The target, a bacterial toxin: MQKVDFNDVMVAINRGNILDIVHHPQRKKYPNQRIFIIQINQYAYLVPFIEDEEKIFLKTIYPSRKATKDYIINK

The starting antibody Fv: VH: EVQLVESGGGLVQPGRSLRLSCAASGFTISESDMHWARQVPGKGLEWVSGISAEGDIIEYADSVKGRFAMSRDNAKNSLYLEMNSLRTEDTALYYCAKTREFDISSIPLGMGVWGQGTTVTVSS VL: DIQMTQSPSSLSASVGDRVTITCRASQSVSNRLSWYQQKPGKAPKLLINSFNLLFSGVPPWFSGSGSGTDFTLTISSLQPEDFATYYCQQLQGPIATFGQGTKVEIK

Here is the predicted structure of the unmutated complex.
């Protein structure tokens, strides 16, 4: 199984496979960070990001069993 | 701080030329697509022209094609719009604008930074 | 060239109303449609990025939806500061097209 990278994330975003955008749950530690919830191949990935006036900066990619259950399976 | 400042507007007669400038600060102008847009007072926004970040693609709205020439000077971090054969319908407030993008791709997100505009009045 | 048609061209609403503005493209623009707010005498402000992504600092009562040719900007509970003109815009590479605008006025 090939590891998901940022190119896979960009393909999914370009195809409209953004399931949700949420604030980072640790609001005190990451007050300005939001998270894309992205569907790739029937699985959900969390992609934390920050932004300014000119760019969105993607931080990393986490696969999520909970988000897959909540956003894809249990819809 | 990311800023765009337009200049070079003024009052000109039909058939004459003007050159608009847009000075960028807080970012490198060749890192994103850049645009000119205009707005007649009390009317809607109209896209005028755009240049790709790489500088290899320049496109124009049909209403200005053949009359306007957009260019960029990376050394001066500035954008230009050379407007020739001006018509009264070119009277407008002219904005330059910068797209937003993801840090890892050139896919545009929208025009996130705008200048305050420079006014061009074409009147006999 | 791609044409963008907004509907309605204007509307009157009260504070607290749900407001819906639609934008139709003459051909598919995929998810590459943005929304802008403009108040008199000011430059446009980006509200919704391409891909229906709410811009940072934009109030949560704004949302964008749709793909392909039909897009919607929703203001779920109109606030006093939201009386403005709204524009949709398609953006592909160095080419863009604005809709003609929708003016949201106080009733």

The site combined a helical stretch of the toxin (Phe6, Met10, Ile13, Asn14) with strands bearing Ile21, Arg34, Phe36 and Ile56 to Leu58, beside an acidic run from Glu51 to Glu54. In the starting model, CDR-H3 lay along the Ile56 strand and reached the helix, while CDR-L2 spanned from Ile13 to Glu51.

Antibody residues carry H: or L: for the heavy or light chain and are numbered sequentially along each; toxin residues have no prefix. All structures and effects on binding were computational predictions, not measurements. Each step was compared with the parent sequence, the best design up to that point.

## Step 1: L:Leu53Asp

L:Leu53, in CDR-L2, rested against Ile21 and Phe36. With aspartate in its place, predicted binding was reduced and the complex could not be modelled reliably. A carboxylate facing these nonpolar side chains would probably lose water without gaining a partner. Leucine was kept.

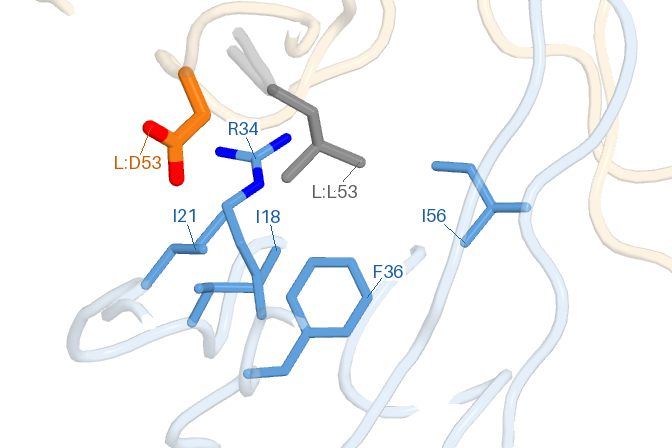
L:Leu53Asp near Ile18, Ile21, Arg34, Phe36 and Ile56, with the old side chain gray, the new one orange and toxin residues blue. Each close-up shows one of several predicted models, with close polar atoms joined by dashes; the discussion ignores those that don't recur across predictions.

## Step 2: H:Phe102Ile

The ring of H:Phe102, in CDR-H3, sat among Met10, Ile13, Phe36, Ile56 and Leu58. The isoleucine variant was predicted to bind more weakly and was dropped. Its placement on the toxin was uncertain. Isoleucine is also hydrophobic, but a shorter, branched side chain may fill this pocket less well than a flat ring.

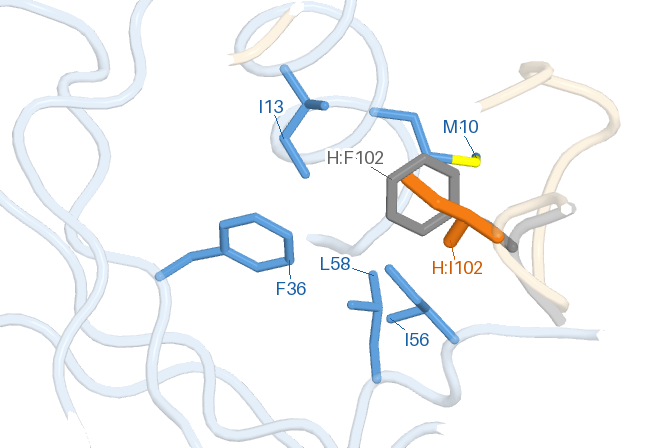
H:Phe102Ile among Met10, Ile13, Phe36, Ile56 and Leu58.

## Step 3: H:Glu101Thr

H:Glu101 formed backbone-to-backbone hydrogen bonds with Glu54 and Ile56. Threonine improved predicted binding greatly, and the variant became the parent sequence. The backbone bonds persisted, and H:Lys98 gained a salt bridge to Glu54. Removing a negative charge beside the acidic run probably eased repulsion, and threonine's β-branched shape may also suit an extended backbone.

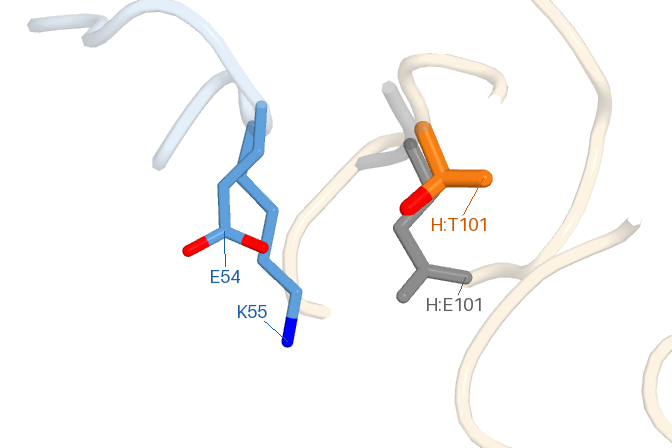
H:Glu101Thr beside Glu54 and Lys55.

## Step 4: H:Phe102Tyr and L:Phe55Asp

H:Phe102 occupied the pocket between Met10 and Ile56, while L:Phe55, in CDR-L2, only grazed Arg34 and Glu51 to Glu53. Together these substitutions sharply reduced predicted binding, and neither was kept. No dependable arrangement of the complex emerged. Tyrosine may have forced a hydroxyl into nonpolar surroundings, and aspartate may have been repelled by the acidic run, but their effects could not be separated.

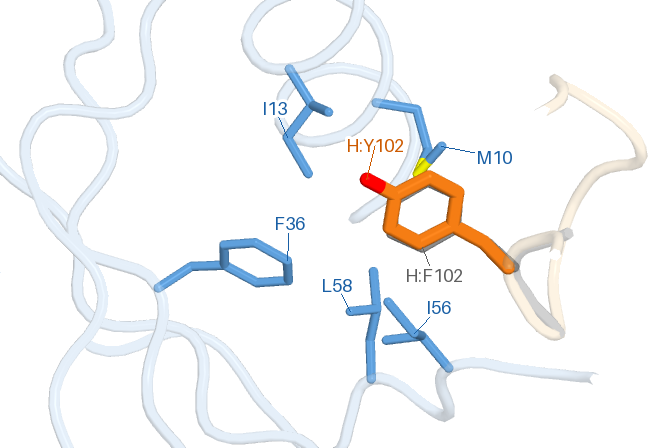
H:Phe102Tyr with Met10, Ile13, Phe36, Ile56 and Leu58.

## Step 5: L:Phe55Arg

L:Phe55, only loosely in touch with Arg34 and the acidic run, was next changed alone. The arginine variant was predicted to bind more tightly and was carried forward. L:Arg55 hydrogen-bonded to the backbone of Glu53. A long, positive side chain probably suited this negative surface better than a nonpolar ring, even without a salt bridge.

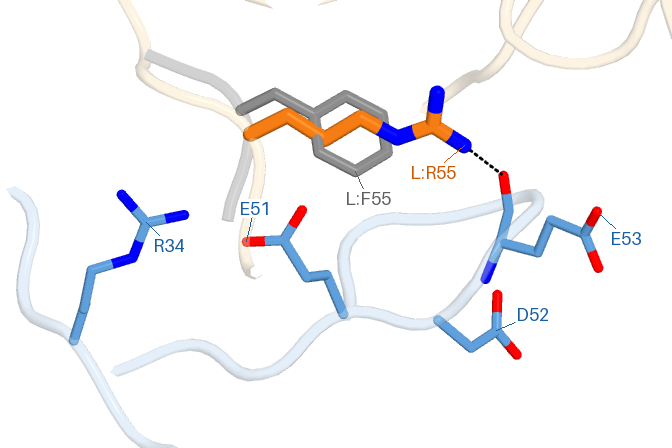
L:Phe55Arg near Arg34, Glu51, Asp52 and Glu53.

## Step 6: H:Phe27Arg

H:Phe27, in CDR-H1, made only glancing contact with Glu54. Predicted binding was essentially unchanged with arginine, so the parent sequence stood. H:Arg27 formed salt bridges with Asp52 and Glu54, and H:Glu31 formed one with Lys55, but L:Arg55 lost its bond to Glu53. That loss may have offset the gains, or ion pairs at the edge of the site may have been worth little in competition with water.

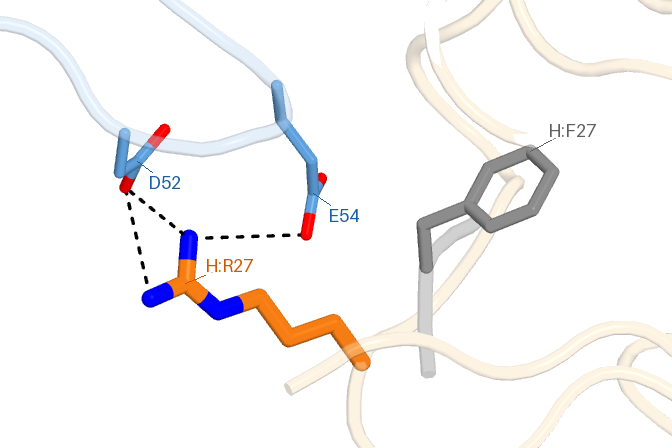
H:Phe27Arg with Asp52 and Glu54.

## Step 7: H:Phe102Asn

Asparagine replaced the ring that bridged Met10 and Ile13 on the helix to Phe36, Ile56 and Leu58 on the strands. Predicted binding fell steeply, and the substitution was discarded. The variant's position on the toxin was poorly defined. A small polar amide would probably leave the pocket underfilled and find few hydrogen-bond partners there.

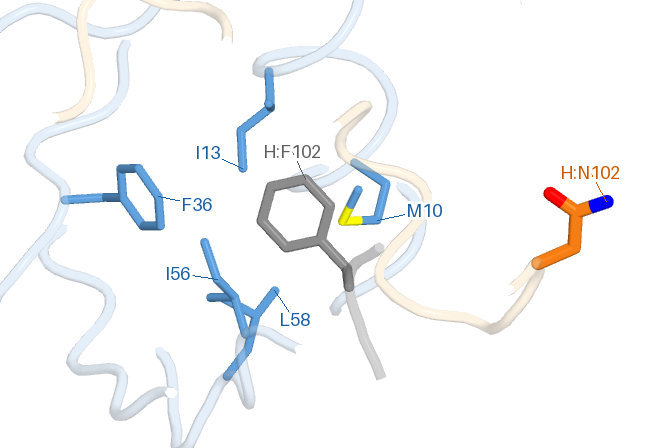
H:Phe102Asn laid onto the earlier design's pose, with Met10, Ile13, Phe36, Ile56 and Leu58.

## Step 8: L:Phe51Val

L:Phe51, in CDR-L2, covered Ile13, Asn14 and Ile18, where the helix gives way to a loop. The valine variant was predicted to bind far more weakly and was set aside. L:Val51 made no consistent contact with the toxin, and H:Ile104 lost touch with Leu58. Valine was probably too short to reach the surface the ring had covered.

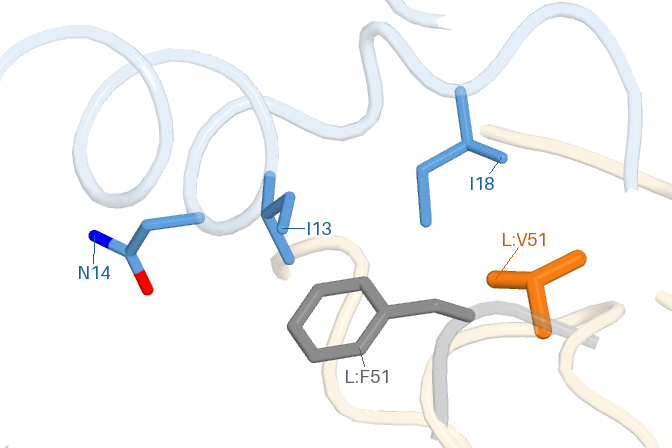
L:Phe51Val facing Ile13, Asn14 and Ile18.

## Step 9: H:Phe27Val

Valine was tried in place of H:Phe27, which skimmed Glu54. The substitution left predicted binding about the same and was not adopted. H:Val27 lay against Glu54, and the salt bridge between H:Glu31 and Lys55 appeared again. With aromatic, charged and small nonpolar residues all faring alike, this position seemed to contribute little.

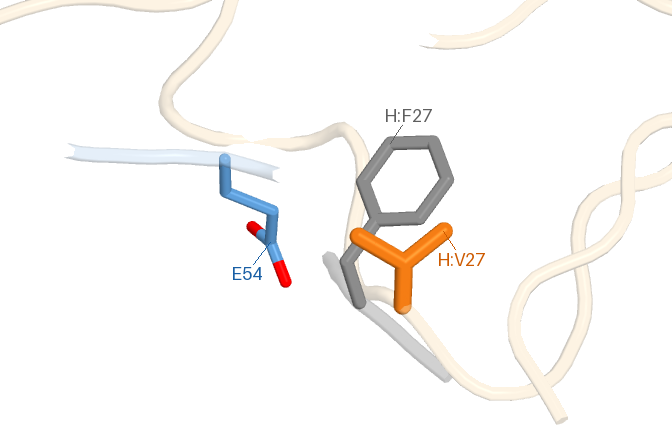
H:Phe27Val beside Glu54, with the old binder laid onto the new pose.

## Step 10: L:Leu53Ile

In the parent sequence, L:Leu53 touched Ile21, Phe36 and Phe49. Predicted binding was improved by isoleucine, which was retained. L:Ile53 kept Ile21 and Phe36 and exchanged Phe49 for Ile18, while L:Phe51 lost contact with Ile18 and H:Ile107 with Asn14. Unlike aspartate, isoleucine preserved the nonpolar character of the position. Its branching may have fitted the patch better, although the reshuffled contacts did not clearly explain the gain.

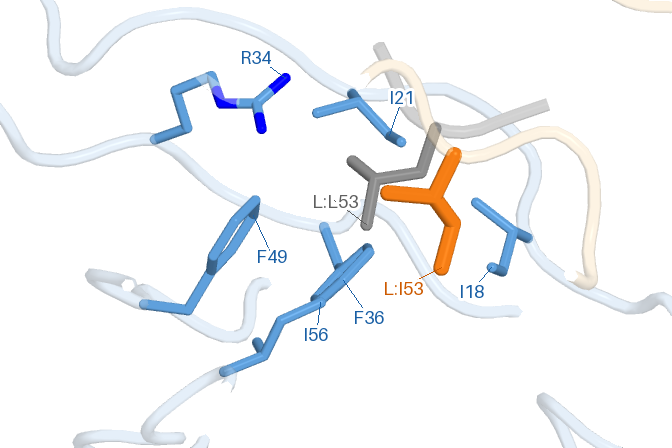
L:Leu53Ile with Ile18, Ile21, Arg34, Phe36, Phe49 and Ile56.

## Step 11: L:Phe51Ala

L:Phe51 now lay over Ile13 and Asn14. Trimming it to alanine greatly reduced predicted binding, so phenylalanine stayed. L:Ala51 had no lasting contact with the toxin. L:Arg32 lost its hydrogen bond to Asn14, while L:Asn31 gained one to the backbone of Ile13. That rearrangement evidently could not make up for the missing ring surface.

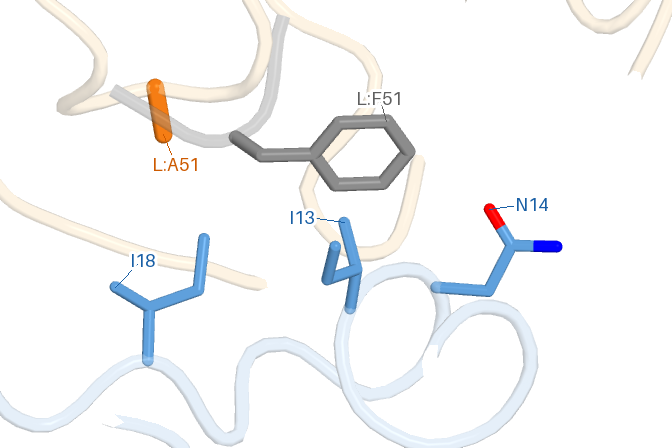
L:Phe51Ala near Ile13, Asn14 and Ile18.

## Step 12: L:Phe51His

Histidine was substituted for the same L:Phe51 ring over Ile13 and Asn14. This variant was predicted to bind much more weakly and was not carried forward. L:His51 failed to hold any contact with the toxin. Aromaticity alone seemed insufficient, perhaps because imidazole is smaller and more polar than a phenyl ring.

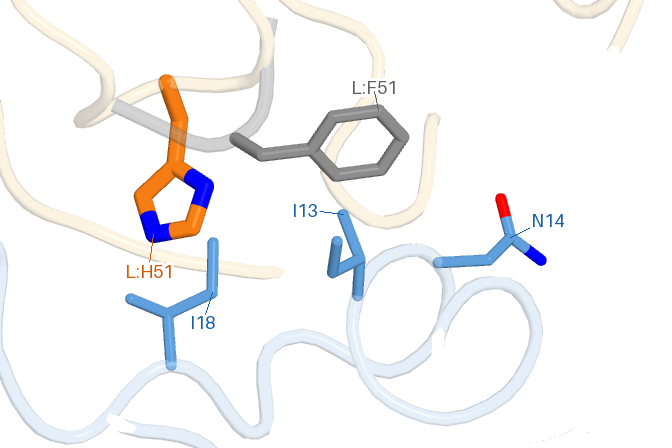
L:Phe51His alongside Ile13, Asn14 and Ile18.

## Step 13: H:Ile104Val and H:Ser106Pro

Within CDR-H3, H:Ile104 nestled against Phe6, Met10 and Leu58, whereas H:Ser106 had no regular contact with the toxin. The pair improved predicted binding, and both entered the parent sequence. H:Val104 kept the same partners, and H:Pro106 likewise made no consistent contact. Valine may have fitted more comfortably, or proline may have stiffened the loop in a useful shape. Neither was tested alone, so neither could be credited.

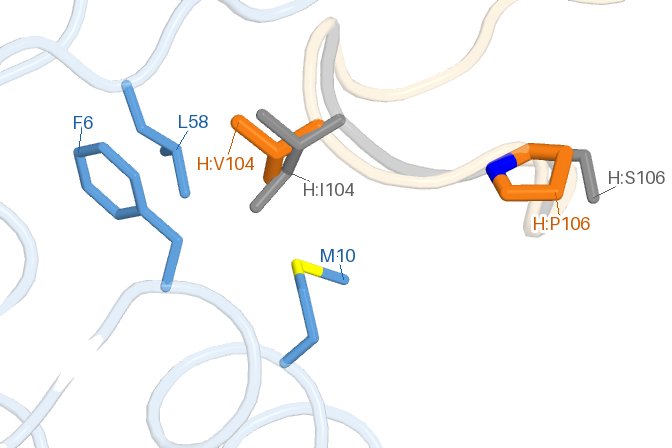
H:Ile104Val and H:Ser106Pro with Phe6, Met10 and Leu58.

## Step 14: H:Val104Leu

H:Val104 sat against Phe6, Met10 and Leu58. With leucine, predicted binding was reduced, and valine remained. H:Leu104 touched only Phe6. Both isoleucine and valine had also reached Met10 and Leu58, which suggested that branching close to the backbone mattered more here than size.

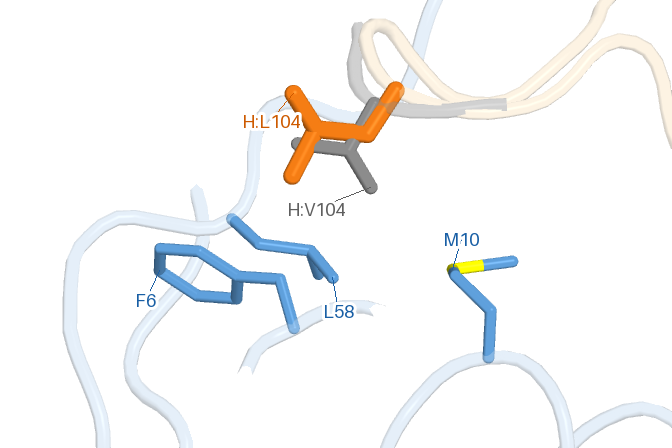
H:Val104Leu next to Phe6, Met10 and Leu58.

## Step 15: H:Arg100Thr and L:Arg55Leu

H:Arg100, in CDR-H3, formed a salt bridge with Glu51, hydrogen-bonded to the backbone of Asp52 and Glu53, and lay along Glu53 and Glu54. L:Arg55 by now only brushed Arg34, Glu51 and Glu53. The double variant was predicted to bind far more weakly and was dropped.

H:Thr100 kept the bond to Glu53 and touched Glu53 through Ile56, but the links to Glu51 and Asp52 were gone. L:Leu55 leaned on Glu53. The heavy chain gained contacts with Glu54 and Lys55, while CDR-L2 lost some with Asn14, Ile18 and Glu51. Removing both positive charges from the acidic run was the likely cost, though the share of each was unknown.

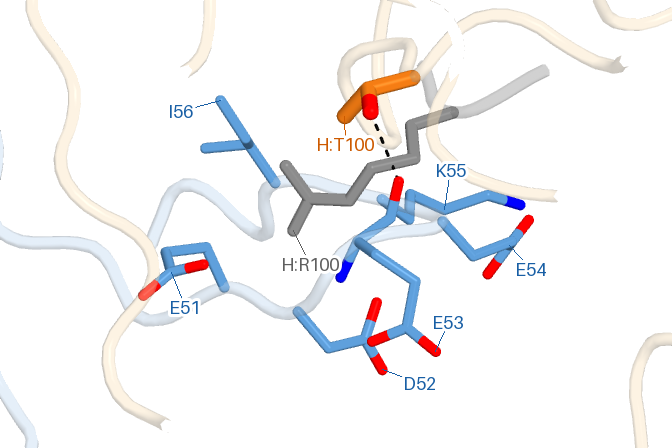
H:Arg100Thr beside the stretch from Glu51 to Ile56.

## Step 16: H:Arg100Asp and L:Ser56Thr

H:Arg100 was paired with Glu51, and L:Ser56, in CDR-L2, touched the same glutamate and bonded to it through its own backbone. Predicted binding dropped heavily with these substitutions, and both were discarded. H:Asp100 placed a negative charge close to Glu51. L:Thr56 added hydrogen bonds to Arg34 and Glu51, and L:Ile53 lost Ile18. Turning a salt bridge into a repulsion was the more plausible cause, but the threonine was not tested separately.

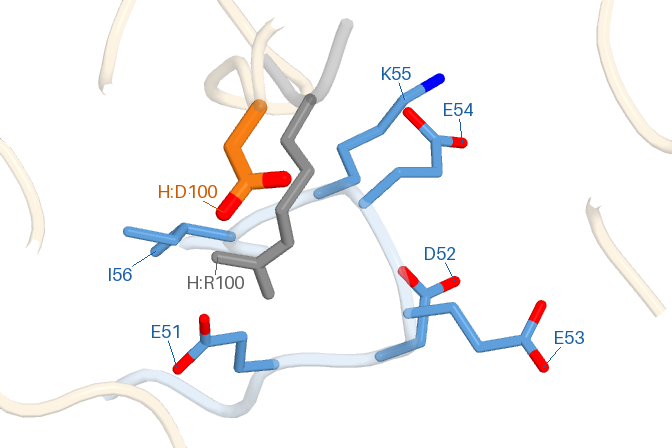
H:Arg100Asp with Glu51, Asp52, Glu53, Glu54, Lys55 and Ile56.

## Step 17: H:Phe102Met

Methionine replaced H:Phe102 in the pocket lined by Met10, Ile13, Phe36, Ile56 and Leu58. Much weaker binding was predicted, and the parent sequence was kept. H:Met102 reached all the same residues, so the contacts did not explain the loss. A slender, flexible chain may fill the space less snugly than a rigid ring.

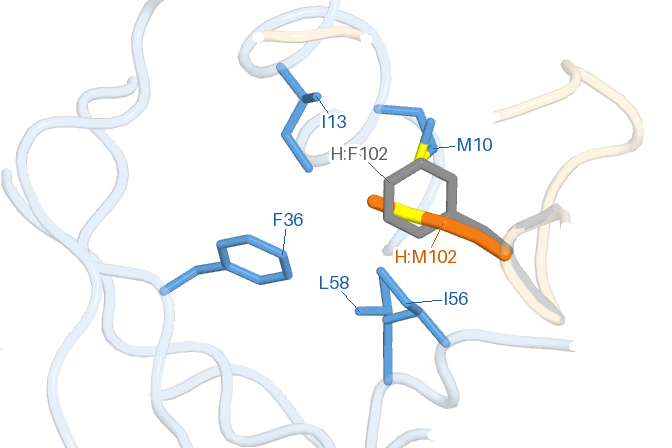
H:Phe102Met surrounded by Met10, Ile13, Phe36, Ile56 and Leu58.

## Step 18: L:Phe51Arg

Arginine took the place of L:Phe51, which rested on Ile13 and Asn14. Predicted binding was greatly reduced, and the substitution was not kept. L:Arg51 only grazed Gly16, while H:Phe27 moved into firmer contact with Glu54. Arginine had ample length, but its charged tip probably preferred water to this uncharged surface.

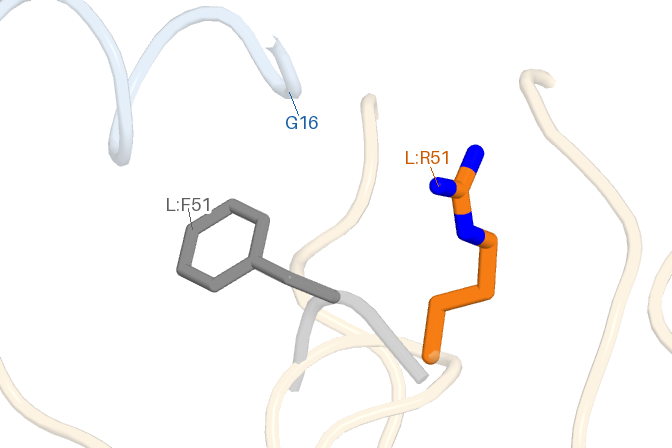
L:Phe51Arg near Gly16, with the old binder laid onto the new pose.

## The final design

The best design came from step 13 and carried H:Glu101Thr, H:Ile104Val, H:Ser106Pro, L:Leu53Ile and L:Phe55Arg. Its interface was modelled with confidence, and it was predicted to bind far more tightly than the starting antibody.

Final sequence: VH: EVQLVESGGGLVQPGRSLRLSCAASGFTISESDMHWARQVPGKGLEWVSGISAEGDIIEYADSVKGRFAMSRDNAKNSLYLEMNSLRTEDTALYYCAKTRTFDVSPIPLGMGVWGQGTTVTVSS VL: DIQMTQSPSSLSASVGDRVTITCRASQSVSNRLSWYQQKPGKAPKLLINSFNILRSGVPPWFSGSGSGTDFTLTISSLQPEDFATYYCQQLQGPIATFGQGTKVEIK

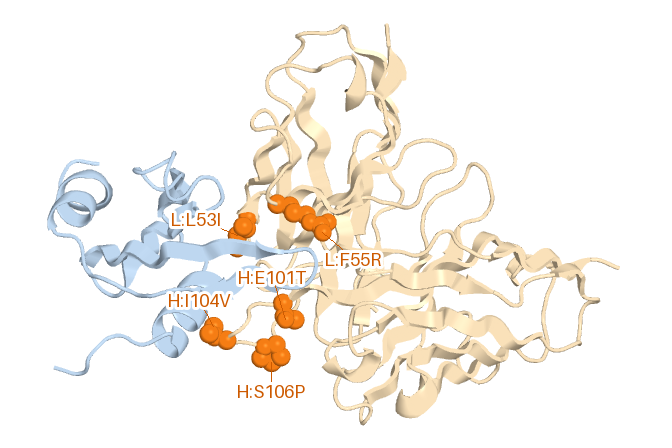
The whole final complex, with the toxin pale blue, the antibody pale orange and side chains that differ from the start as orange spheres.

## What this toxin wants from a binder

The predictions favored phenylalanine at H:102, in the pocket between helix and strands, and at L:51, over Ile13 and Asn14. Every replacement tried at either position fared worse, even hydrophobic ones. Around these anchors they favored β-branched nonpolar side chains: isoleucine at L:53 against Ile18, Ile21 and Phe36, and valine at H:104 against Phe6, Met10 and Leu58, the latter adopted together with proline at H:106.

Along the acidic run, the predictions favored positive or neutral residues: H:Arg100 paired with Glu51, H:Lys98 with Glu54, arginine at L:55, and threonine over glutamate at H:101. Backbone hydrogen bonds from H:101 and H:103 held CDR-H3 against the Ile56 strand in both the starting and final models.

The changes to avoid, on these predictions, were removing either phenylalanine anchor, putting polar or charged groups on the hydrophobic patches, using leucine at H:104, and placing negative charge beside the acidic run. Extra salt bridges from H:27, at the edge of the site, brought no predicted benefit.